The target is a thioredoxin family protein: MADMAQGNTQELQVLVFQRNDCSVCHAIEPKLKELFSRYALLQVKWIDVEEIPEMAGRYLVFTVPAVLLLYEGKEQFRLVRNFALSELEQKINKVLQYF

The starting nanobody, numbered sequentially along the chain: QVQLQESGGGLVQAGGSLRLSCAASGITFSNYFLAWYRQTPGKQRERIAIITDQGITKYVDSVKGRFTISRDDAKNTMYLQMNSLIPEDTAVYYCNLIAFSVTGRTDFWGRGTQVTVSS

Predicted structure:
């Protein structure tokens, strides 16, 4: 049985906003999957902005690809369109230092 | 094994209401997106409603204002409240779970429940 401490289970979510007709999205997607698989605690959601544009509206995502990291629903950082995977990894690791 | 099971379908007169339910085993709904699809013979399934894990919804125009998708993650159940039914709503209705992982997205489907609206 998982032990439940006072306070809630902490939640790290990654939102990946993408579109089927986005060549940059397709080029980076395998690299993102490989990177995220190295982190045991990430919950990743792969959001097609044409499938449910209301999600892009809620998070004010205007271009794709976009990667947002949320802790307990609060955005910690985002990277949009042109970013290095090493920059993404560094930002994830920085957030994880608080846990 | 992930299994989705719809219930609540049946025969109803035009103008009537039905409430469909979808229960899951082998997976929890929390953190995932859920949808209802429907299909008439000889046509492709169409998604008529979707609800995110945060409660954001989208409907196709033909059901907007008449149908309401909802979820109760504590009971691992999704619902479709269907009001003001018309014969064109006659279809098999399918539950859809959109499950995410670090490697992408997987869709799970129920077996469907028949809704028949008589005039």

Every structure and binding outcome here is a prediction, and nothing has been measured.

## Step 1: F33A and S101W

With F33A in CDR1 and S101W in CDR3, the nanobody is inferior by the score to the starting design, our first reference. Binder F33 lies against target K45 and I47, while S101 makes a backbone hydrogen bond to target W46. The variant cannot be placed reliably. Lost aromatic packing or added bulk could each be responsible.

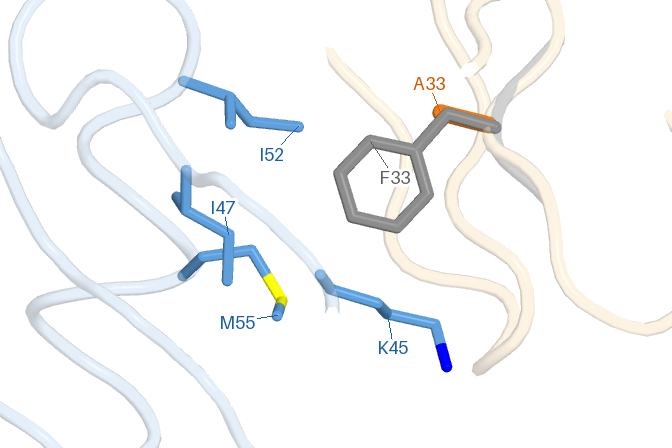
F33A overlaid on the earlier pose, with the old side chain gray, the new one orange and target K45, I47, I52 and M55 blue. These views use one predicted model apiece and draw its polar contacts as dashes; the discussion ignores those that don't recur across predictions.

## Step 2: I56L

The CDR2 change I56L weakens the modelled interaction. Binder I56 rests against E54, M55 and R58 on a target helix, and with leucine no dependable pose emerges. The two side chains are equal in size and similarly hydrophobic, so the position of the branch probably matters.

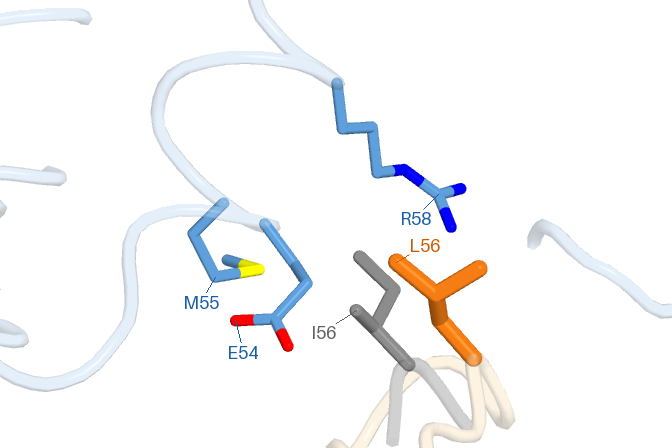
I56L beside target E54, M55 and R58.

## Step 3: T52A

T52A, also in CDR2, is expected to give a weaker binder. The threonine touches target I52 and M55, whereas the alanine variant's placement is uncertain. A lone methyl group may be too small to cover this hydrophobic patch.

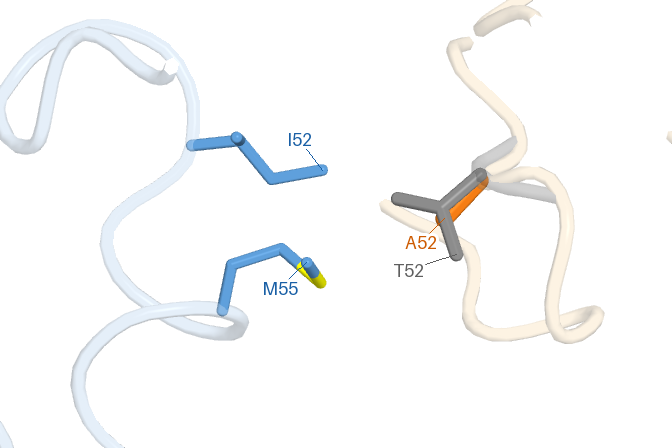
T52A superimposed on the earlier pose, with target I52 and M55.

## Step 4: Q54E

With Q54E in CDR2, the modelled interaction gets much stronger, and this design becomes the reference. The glutamine hydrogen-bonds to target R58 and Y59. Glutamate keeps the bond to Y59, also lies against that tyrosine, and forms a salt bridge with R58. The gain likely comes from putting a negative charge beside the arginine while keeping nearly the same shape.

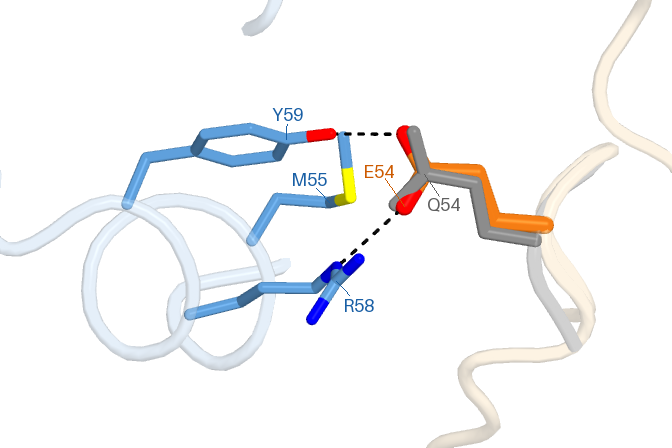
Q54E with target M55, R58 and Y59.

## Step 5: D53S

Next door, D53S is far inferior by the score. Binder D53 forms a salt bridge with target K45, and the serine variant finds no convincing binding position. Serine is polar but shorter and uncharged, which suggests that the charge pair helps anchor CDR2.

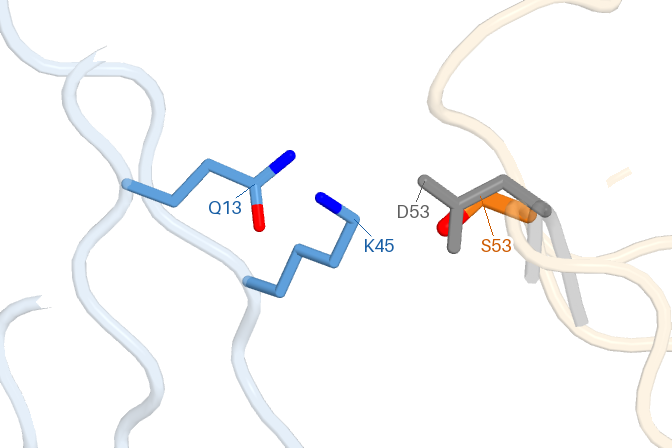
D53S overlaid on the earlier pose, near target Q13 and K45.

## Step 6: F33I and I50L

Combining F33I in CDR1 with I50L in CDR2 makes the modelled interaction much weaker. Binder position 33 gives up target K45 and I47 for target I52, which position 50 touches both before and after. Losing the ring's reach across the target strand is a plausible cause, although the leucine may contribute too.

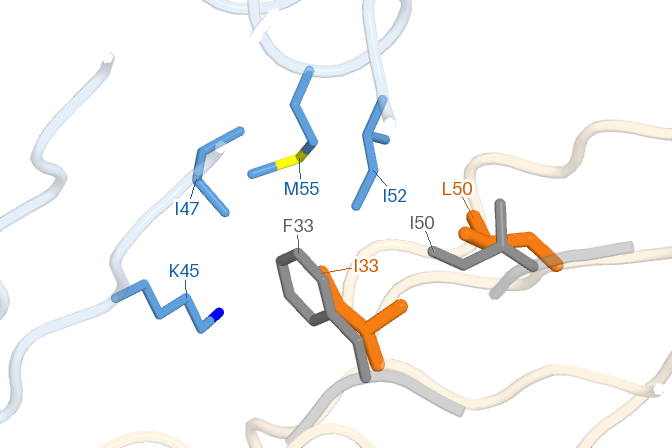
F33I and I50L among target K45, I47, I52 and M55.

## Step 7: F100W

The CDR3 variant F100W is expected to be a weaker binder than the reference. Either ring sits against target K45 and W46, so the larger one finds no new partner. The contacts do not explain the decline.

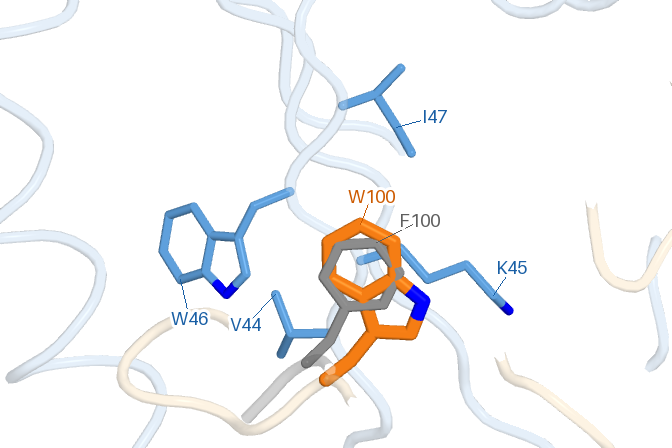
F100W alongside target V44, K45, W46 and I47.

## Step 8: Y32T and T103E

Y32T in CDR1 and T103E in CDR3 are together superior by the score, and both join the reference. Binder position 32 has no consistent target contact in either form, and position 103 keeps its backbone hydrogen bond to target K33.

The new contacts come from binder N31, which now touches target Q43 and hydrogen-bonds to K45 and the backbone of V44. A smaller neighbour may let CDR1 settle against this strand, or glutamate may suit the nearby lysine, though no salt bridge appears. Neither change is tested alone.

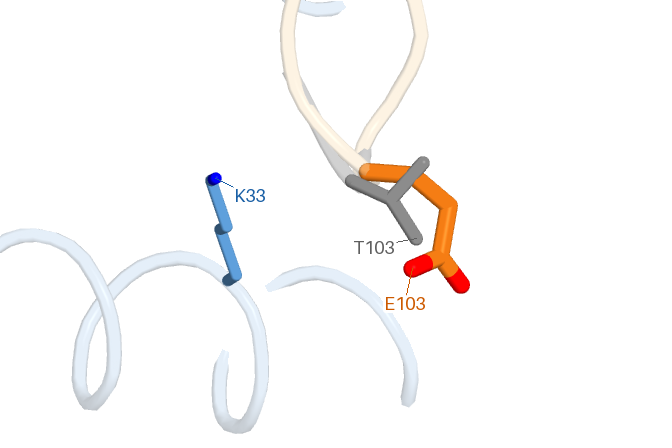
T103E next to target K33.

## Step 9: N31D and S101L

The modelled interaction gets far weaker with N31D in CDR1 and S101L in CDR3. In the reference, these positions engage the target strand from Q43 to W46, but the variant has no trustworthy pose. Aspartate lacks the amide with which asparagine can donate a hydrogen bond to a backbone carbonyl, and leucine might crowd CDR3. Either could account for the result.

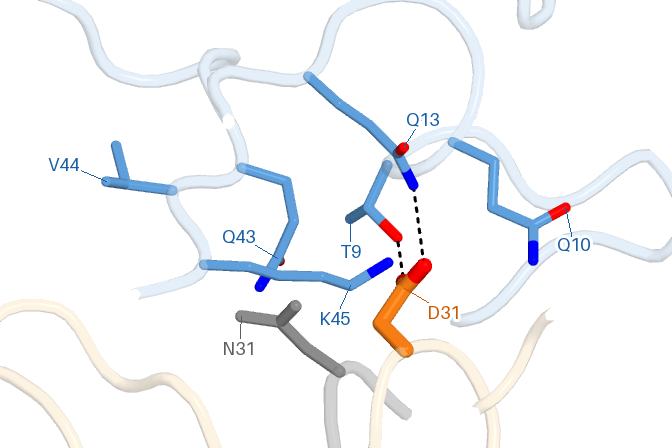
N31D with nearby target residues, including Q43, V44 and K45.

## Step 10: E54G and I56T

The CDR2 pair E54G and I56T is inferior by the score. Glycine gives up the salt bridge to target R58 and the contacts with Y59. Threonine hydrogen-bonds to R58, replacing isoleucine's broader contact with the helix.

Elsewhere, the salt bridge from binder framework residue R47 moves from target E51 to target E54, and binder F33 picks up target I52 and M55. These new contacts apparently do not make up for the losses.

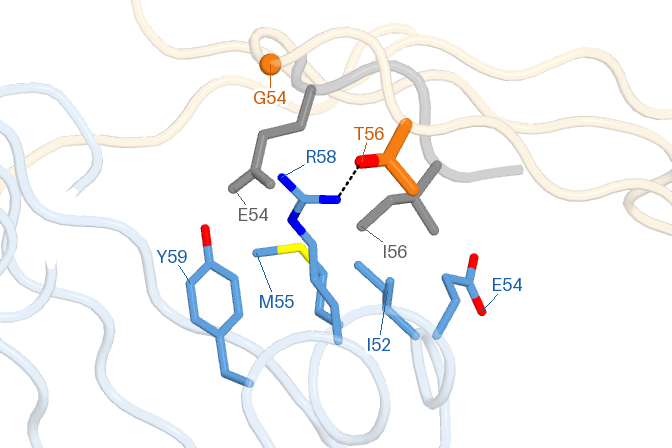
E54G and I56T facing target I52, E54, M55, R58 and Y59.

## Step 11: K58S

K58S in CDR2 is expected to make a stronger binder and is carried into the reference. The lysine leans on target P53 and E54 without forming a salt bridge. Serine instead hydrogen-bonds to that glutamate and touches target I52.

Binder T52 and I56 also gain contact with I52, while binder R47 loses its hydrogen bond to the backbone of target E51. The short polar side chain seems to let CDR2 close around the isoleucine.

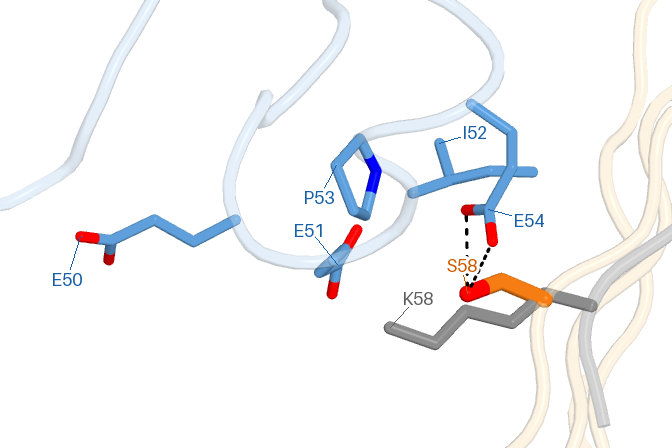
K58S beside target E50, E51, I52, P53 and E54.

## Step 12: I56Y and S58L

Introducing I56Y and S58L into CDR2 weakens the modelled interaction. Where isoleucine reaches target I52, E54, M55 and R58, tyrosine meets only R58. Leucine touches target E54, but its side chain cannot supply serine's hydrogen bond. Binder R47 also loses its salt bridge to target E51. Together, the larger residues probably spoil the fit against the helix.

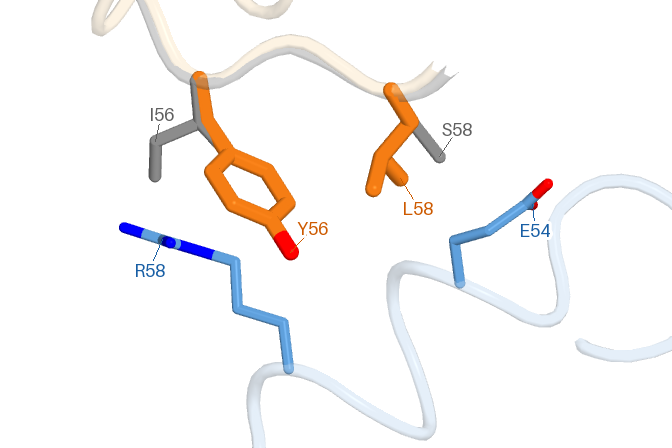
I56Y and S58L with target E54 and R58, the old binder superimposed on the new pose.

## Step 13: D53M and F100W

A much weaker binder is expected from D53M in CDR2 combined with F100W in CDR3. Methionine still touches target K45 but cannot pair with its charge, and tryptophan retains the contacts with target K45 and W46. The salt bridge from binder E54 to target R58 disappears too, as does the bond from binder N31 to target V44.

F100W alone is already unfavorable in step 7. The larger drop here, taken with D53S, suggests that losing the aspartate adds to the cost.

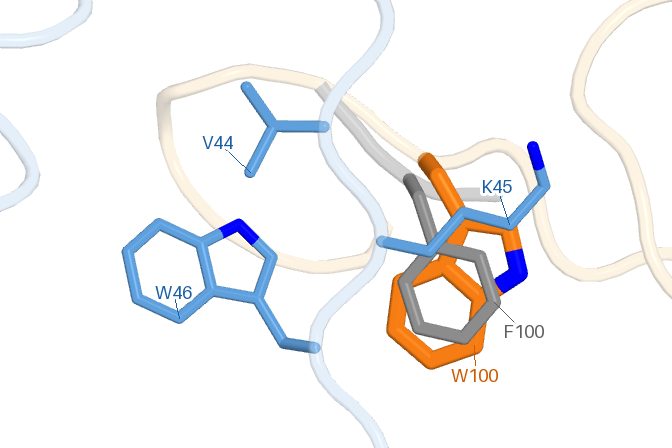
F100W against target V44, K45 and W46.

## Step 14: G104W

By the score, G104W in CDR3 is inferior to the reference. Glycine only grazes target K33 and W46, while tryptophan lies against both and extends to Q18 and E29. Meanwhile, binder T52 loses target M55 and binder I56 loses target I52. The extra contact at CDR3 may come at the expense of the fit at CDR2.

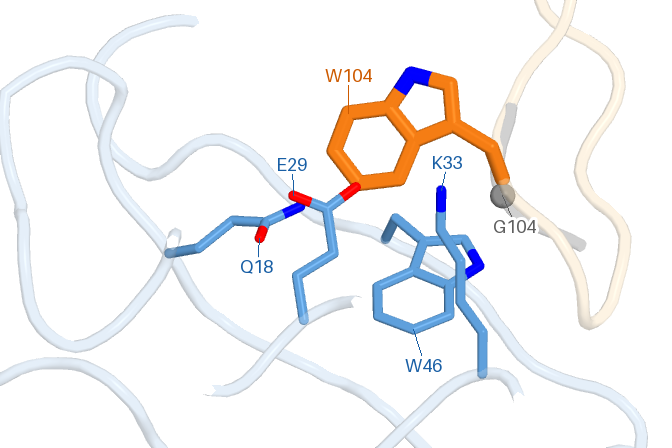
G104W amid target Q18, E29, K33 and W46.

## Step 15: G104V

With G104V at the same position, the modelled interaction gets much weaker. Valine makes no lasting contact where glycine brushes target K33 and W46, and binder N31 loses its bond to the backbone of target V44. Since valine fares worse than the larger tryptophan, size alone is an unlikely explanation. The loop may need a backbone shape that glycine adopts easily and a beta-branched residue resists.

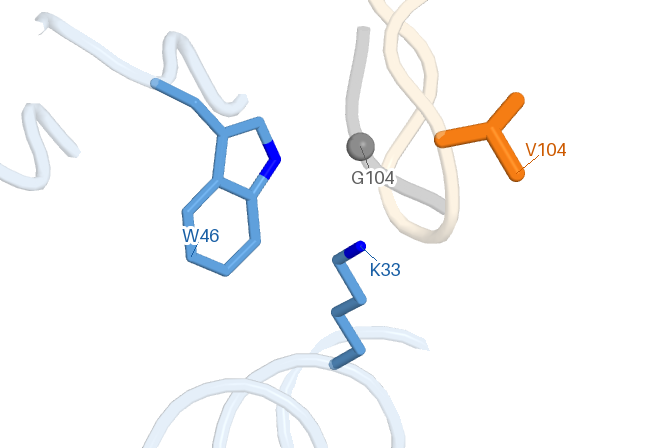
G104V near target K33 and W46.

## Step 16: N31W and E54M

N31W in CDR1 with E54M in CDR2 is expected to bind more weakly. Tryptophan touches target Q13 and Q43 but drops asparagine's hydrogen bonds to V44 and K45. Methionine rests on target M55, leaving R58 and Y59 behind. Both changes trade well-matched polar interactions for simple packing, a likely cost that cannot be divided between them.

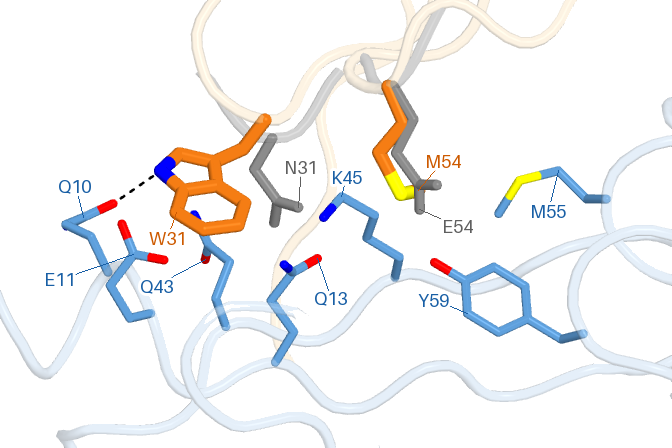
N31W and E54M with target residues including Q13, Q43, K45, M55 and Y59.

## Step 17: I98N

I98N in CDR3 leaves the modelled interaction essentially unchanged, so the reference keeps isoleucine. Both side chains only skim target E51, although binder T52 loses contact with target M55 in the variant. Position 98 appears peripheral enough to accept either residue.

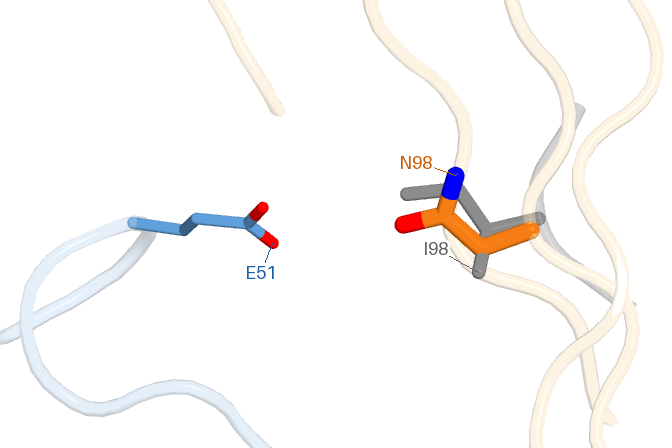
I98N beside target E51.

## What the predictions favor

The best design overall comes from step 11. It carries Y32T, Q54E, K58S and T103E, and is expected to be a much stronger binder than the starting nanobody.

Its sequence is: QVQLQESGGGLVQAGGSLRLSCAASGITFSNTFLAWYRQTPGKQRERIAIITDEGITSYVDSVKGRFTISRDDAKNTMYLQMNSLIPEDTAVYYCNLIAFSVEGRTDFWGRGTQVTVSS

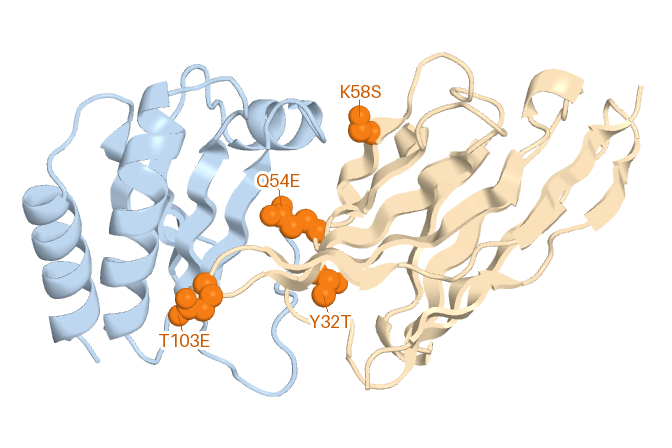
The final complex, with the target pale blue, the binder pale orange and the side chains that differ from the start as orange spheres.

The predictions favor matched charges around a closely fitted hydrophobic patch. Binder D53 and E54 supply acids for target K45 and R58, with Q54E giving the largest predicted gain, while binder R47 and R105 pair with target E51. Binder I50, T52 and I56 cover the patch formed by target I52 and M55. Beside them, a small polar residue at position 58 suits target E54.

Along the target strand from Q43 to I47, the favored binder has a hydrogen-bonding amide at 31 and phenylalanines at 33 and 100. Its CDR3 makes backbone hydrogen bonds through S101 and E103, sets V102 against target F36, S37 and V44, and keeps glycine at 104. T32 and E103 are supported only as a pair, and the evidence for positions 31, 33, 50 and 101 also comes from combined changes.

The predictions argue against removing the CDR2 acids, trimming T52, reshaping I56 or enlarging F100 and G104. On this surface, they reward matching charge and shape over added bulk.